Target, the bacterial UPF0102 protein A2V69_02895: MREKKDLGDAGEKIAESYLKDRGYKILDKNFRYSKLGELDIVAQKDNNVIFLEVKTRQKTGLSEFLPEDNITFDKQKKLIKLAQIYLSKQKLLDSSWQIDILAVEIYRNGSFDIRHTENAIADRW

Starting design, an 86-residue minibinder: QKRRRYYFSQFGLELAEEIVRELERAAAQFPDGSAEVRREPNRILVEFRLGNVVLDFRFEGPASEDARERARRIKRLIRRVVEEAQ

The site centred on a target strand, along which binder strand 1 made backbone hydrogen bonds to target I114, H116 and the loop residue E118. On one side lay the target's helical Y18 and R22. On the other, binder helix 2 met target F65, Y107 and D113.

All structures and outcomes here were computed, and none was checked by experiment. Each mutant was compared with the parent sequence, the best design at that point. Residues belong to the binder unless marked as the target's.

## Mutant 1

R3→I and F8→Y changed strand 1, where R3 had paired its backbone with target E118 and F8 had rested against target F65 and D113. Modelling placed the mutant level with the parent sequence, which was retained. I3 made the same contacts as R3, suggesting that they did not require arginine, while Y8 kept only target D113.

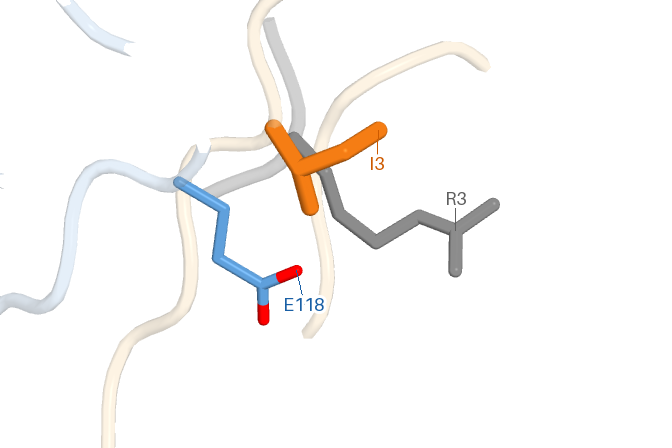
R3→I beside target E118, with the old side chain gray, the new one orange and target residues blue. Only one of the repeated predictions is pictured each time, with dashes for its possible hydrogen bonds; the text counts only contacts that most of the models share.

## Mutant 2

Q1→H replaced a terminal residue with no lasting target contact. When it was introduced, predicted binding was essentially unchanged, and it was not kept. H1 found no stable partner either.

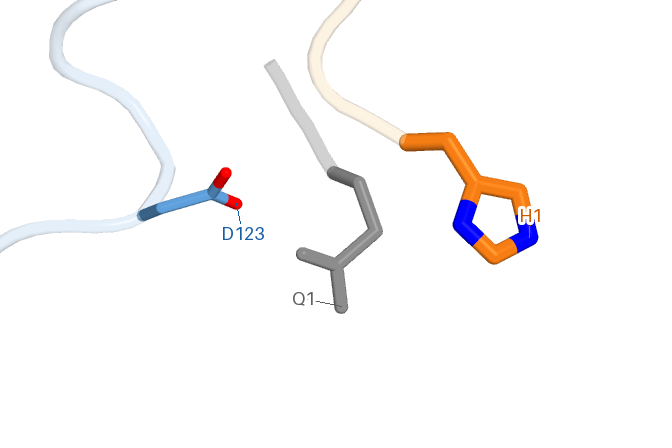
Q1→H, shown with target D123.

## Mutant 3

Q1→K altered the free terminus, and F8→K replaced the ring lying against target F65 and D113. Predicted binding went down sharply, and both were dropped. The binder could not be placed reliably. Losing the ring was a plausible cause, but the substitutions were not separated.

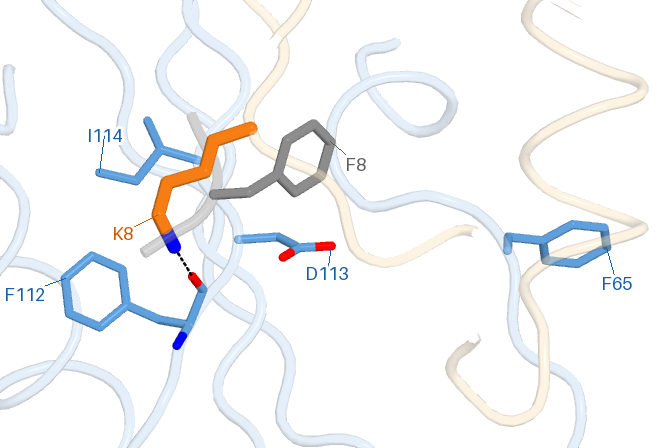
F8→K among target F65, F112, D113 and I114.

## Mutant 4

Q1→N at the terminus came with R5→P in strand 1. R5 had paired its backbone with target H116 and formed a salt bridge with target E118, close to the like-charged target R22. The prediction put this mutant below the parent sequence, which stayed. No dependable pose emerged. Proline lacks a backbone NH and may have disrupted strand pairing, although its effect was not isolated.

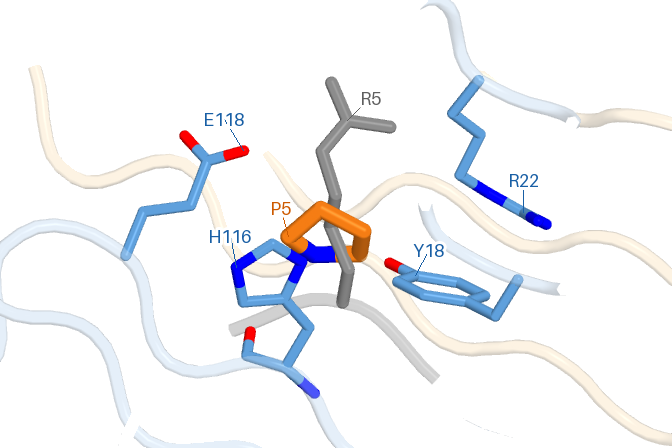
R5→P near target Y18, R22, H116 and E118.

## Mutant 5

D56→G removed a strand 4 salt bridge to target R22, and E69→K reversed the charge of a helix 2 residue touching target G61. With both introduced, predicted binding was greatly weakened, and neither was kept. The binding arrangement became uncertain. The lost salt bridge, a more flexible strand or the charge reversal could each have contributed.

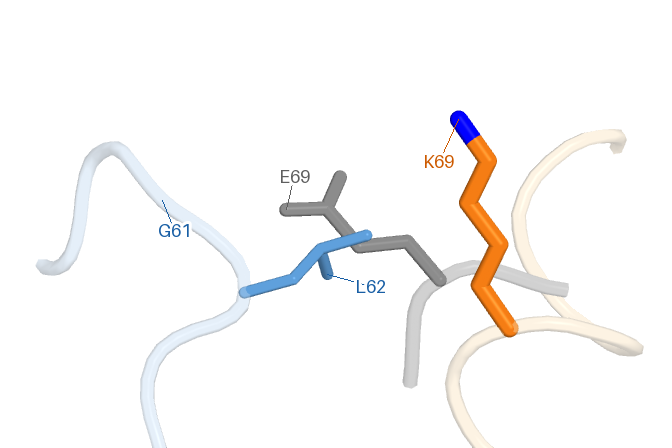
E69→K beside target G61 and L62.

## Mutant 6

R4→T and R5→K changed neighbours in strand 1. R4 had only grazed target H116 and T117, while R5 had bridged to target E118 near target R22. Predicted binding went up markedly, and this became the parent sequence.

T4 lay against target R115. K5 kept the backbone pairing and salt bridge without the close approach to target R22. Elsewhere, S9 gained a hydrogen bond to the target F112 backbone, R3 lost target E118, and R58 came near target R22. Less crowding of positive charge along the strand may have helped, but neither substitution could be credited alone.

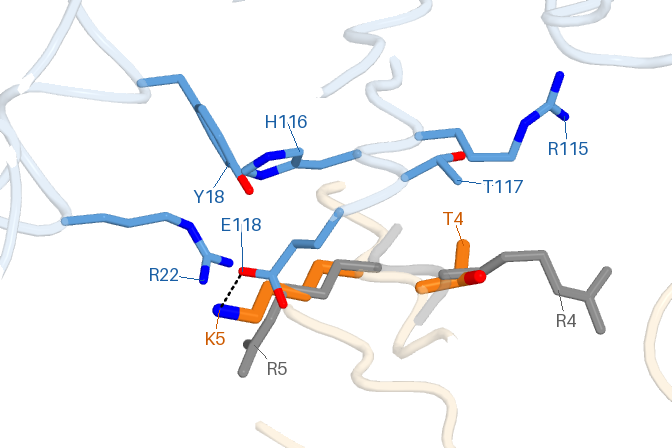
R4→T and R5→K with target Y18, R22, R115, H116, T117 and E118.

## Mutant 7

S64→N enlarged a loop residue that had brushed target N109 and S111. Modelling ranked it below the parent sequence, and it was dropped. N64 hydrogen-bonded to both residues, but Y6 lost target L66, Y7 lost target Y18, and R70 lost its bond to target S111. The local gain may have cost a better fit elsewhere.

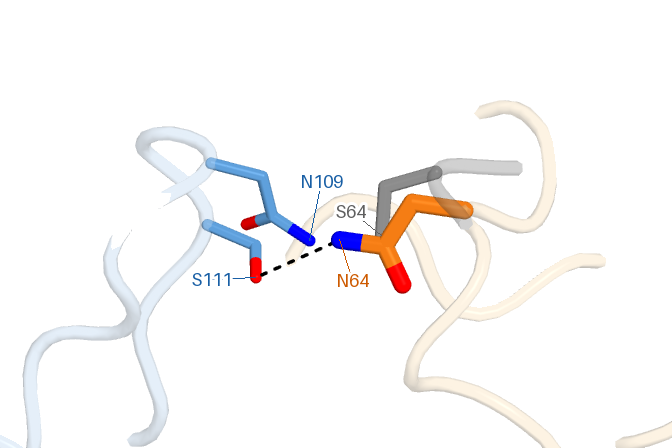
S64→N beside target N109 and S111.

## Mutant 8

K5→N replaced the strand 1 lysine that had formed a salt bridge with target E118. Once it was introduced, predicted binding improved, and it was carried forward. N5 kept the backbone pairing and made hydrogen bonds to target R22, E118 and the H116 backbone. R3 regained target E118, and R58 formed a salt bridge with target D21. A neutral polar side chain seemed to suit this spot between opposite target charges.

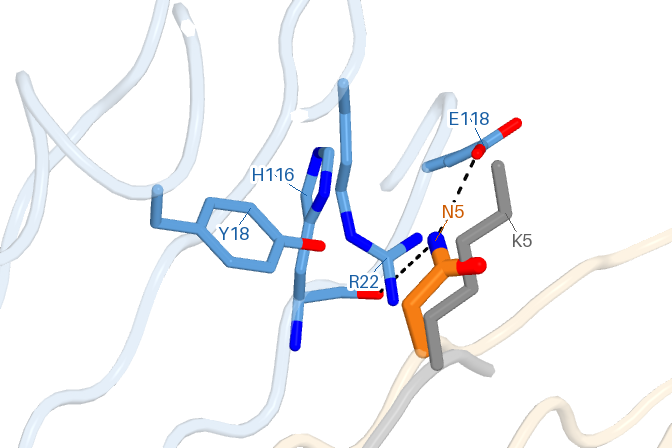
K5→N among target Y18, R22, H116 and E118.

## Mutant 9

Y6→M removed a strand 1 ring that had pressed against target F65 and R115. Computed binding fell steeply, so Y6 stayed. M6 reached only target R115, suggesting that the broad aromatic ring was needed to span the target's strand and neighbouring loop.

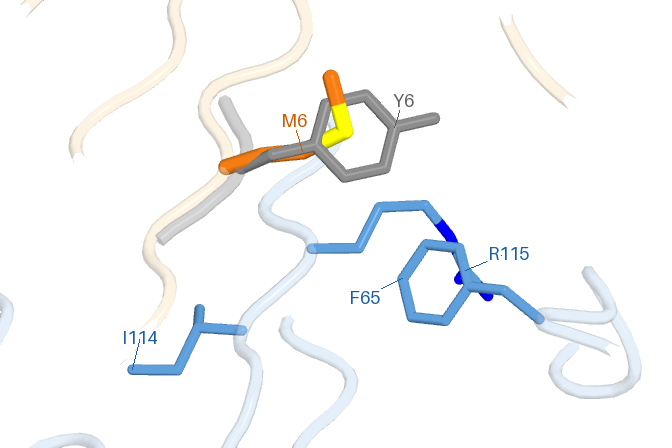
Y6→M with target F65, I114 and R115.

## Mutant 10

S64→T changed the loop serine at the fringe of target N109 and S111. The prediction placed it level with the parent sequence, and S64 remained. T64 touched and hydrogen-bonded to target N109. It avoided the losses seen with asparagine, but its extra bond brought no evident benefit.

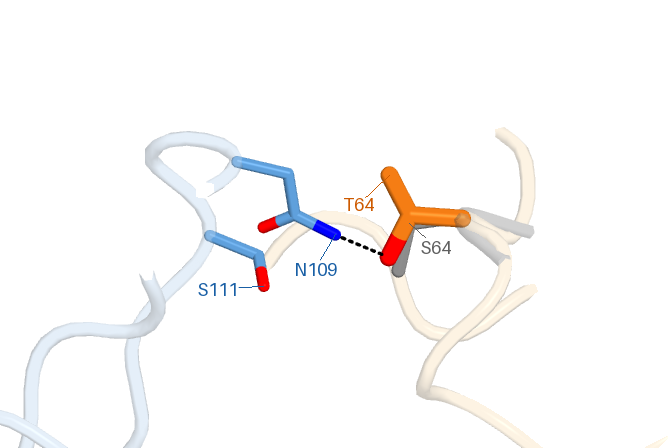
S64→T beside target N109 and S111.

## Mutant 11

R3→K altered the strand 1 residue paired with target E118. With lysine in place, modelled binding was essentially unchanged, and R3 stayed. K3 preserved both the packing and the backbone hydrogen bond, consistent with side-chain identity mattering little here.

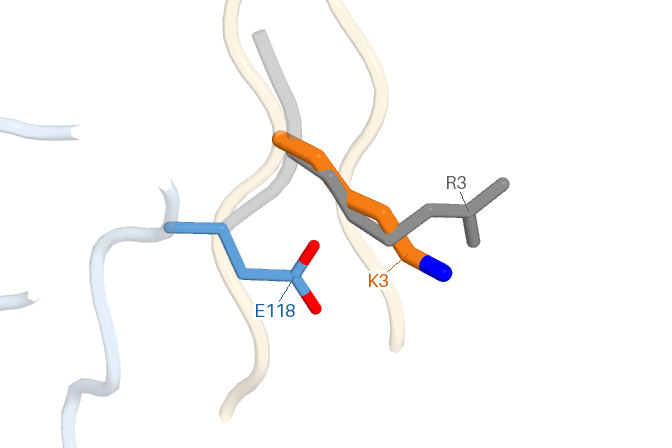
R3→K beside target E118.

## Mutant 12

N5→H replaced the asparagine bonded to target R22, H116 and E118. Predicted binding stayed put, and N5 was retained. H5 kept the backbone pairing with target H116 and a hydrogen bond to target E118, and lay against both. The lost bond to target R22 was apparently dispensable or offset by that packing.

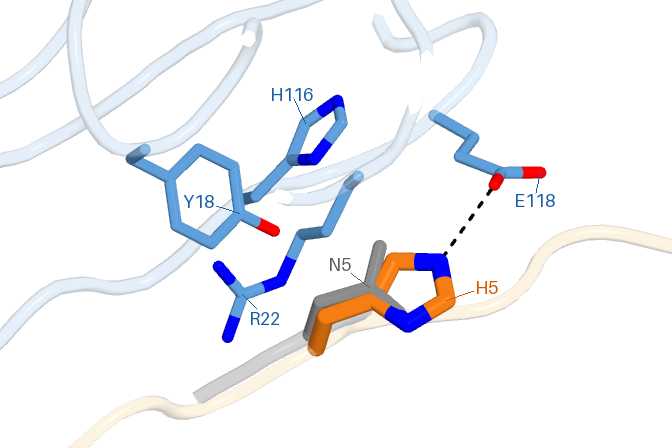
N5→H among target Y18, R22, H116 and E118.

## Mutant 13

R58→D reversed a charge in strand 4, where R58 had bridged to target D21 while sitting near target R22. Modelling placed it above the parent sequence, which it replaced. D58 formed a salt bridge with target R22, and E60 no longer sat close to the like-charged target D21. Turning repulsion into attraction probably outweighed losing the old bridge.

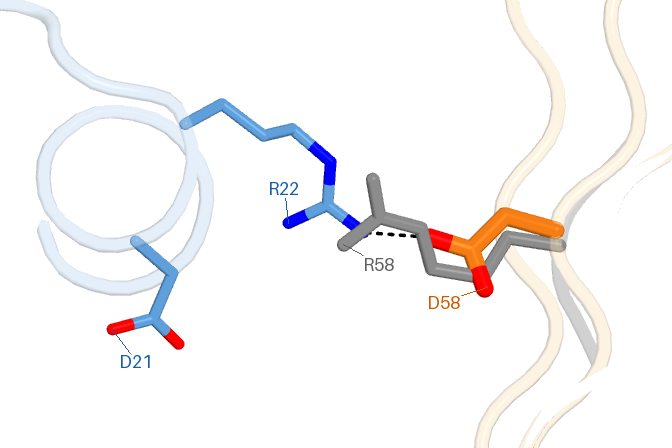
R58→D beside target D21 and R22.

## Mutant 14

D66→S shortened a helix 2 residue that had touched target Y107 and hydrogen-bonded to target N109 and S111. Its introduction left predicted binding about the same, and D66 stayed. S66 held only the bond to target S111, so the other contacts probably contributed little.

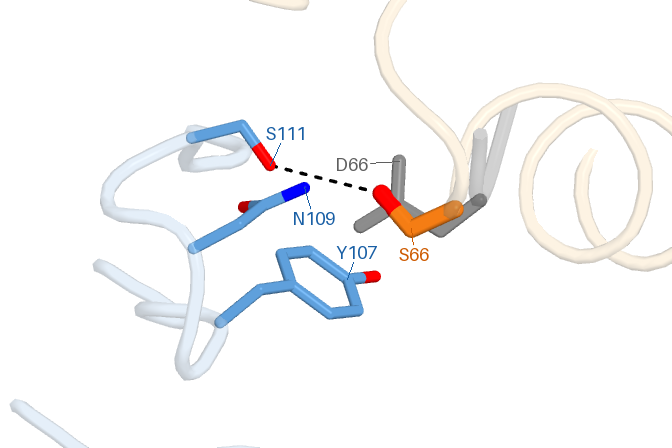
D66→S with target Y107, N109 and S111.

## Mutant 15

N5→F was combined with S9→E. In this parent sequence N5 had bonded to target H116 and E118, while S9, just past strand 1, had bonded to the target F112 backbone. Predicted binding dropped sharply, and both were discarded.

F5 kept the backbone pairing but lost the other hydrogen bonds, and E9 merely rested on target F112. Lost hydrogen bonds at either position could have explained the fall.

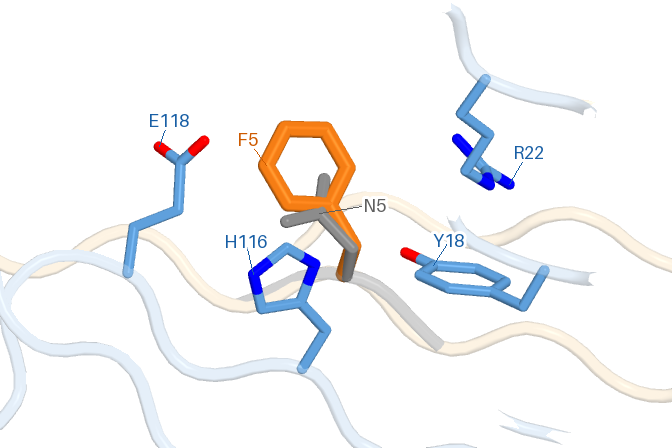
N5→F among target Y18, R22, H116 and E118.

## Mutant 16

R73→N and R76→N removed two charges from helix 2. R73 had touched target F65 and hydrogen-bonded to target Y107 near target K59, whereas R76 had no regular partner. The pair was modelled as level with the parent sequence and was not adopted. N73 kept only target F65, and N76 stayed clear of the interface.

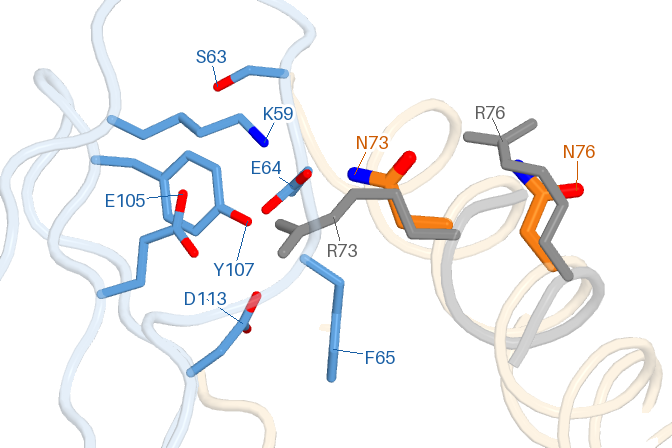
R73→N and R76→N with target residues including K59, F65, E105 and Y107.

## Mutant 17

R73→Q changed only the arginine contacting target F65 and Y107. When it was introduced, predicted binding was essentially unchanged, and R73 remained. Q73 touched only target F65. As with asparagine, relief of repulsion from target K59 may have balanced the lost hydrogen bond.

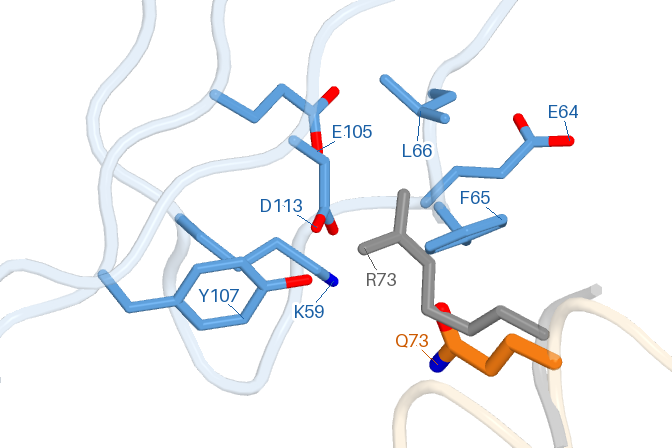
R73→Q with target residues including K59, F65, E105 and Y107.

## Final design

Mutant 13 was the best overall, carrying R4→T, R5→N (by way of lysine) and R58→D. Its predicted binding was far better than the starting design's, and its interface was modelled with confidence.

Final sequence: QKRTNYYFSQFGLELAEEIVRELERAAAQFPDGSAEVRREPNRILVEFRLGNVVLDFDFEGPASEDARERARRIKRLIRRVVEEAQ

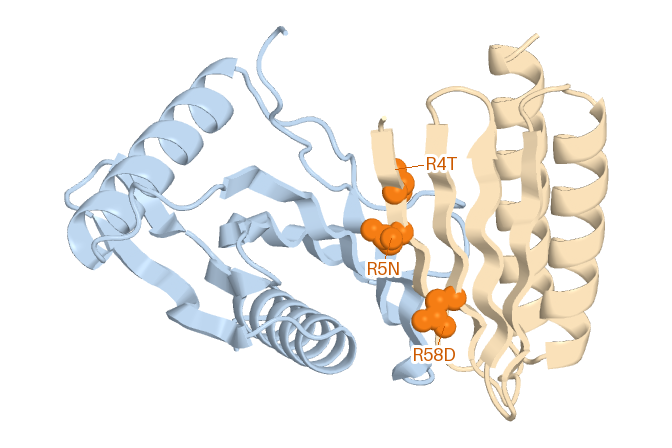
The final complex, with the target pale blue, the binder pale orange and side chains that differ from the start as orange spheres.

The predictions favored a binder strand whose positions 3, 5 and 7, followed by S9, paired with the backbone of target E118, H116, I114 and F112. Position 5 did best with a polar hydrogen-bonding side chain, asparagine or histidine, and position 6 preferred aromatic tyrosine to methionine. The best design also had threonine at 4 and a ring at 8, positions changed only in pairs, and an unvaried Y7 against target Y18, R22, F112 and I114. On strand 4, an acid was favored at 58, facing target R22. Positions 1, 3, 66, 73 and 76 tolerated some change.

The predictions argued against methionine at 6 and against asparagine at 64, despite its added hydrogen bonds. Less certainly, because each came with another substitution, they also disfavored proline or phenylalanine at 5, lysine at 8 or 69, glutamate at 9 and glycine at 56.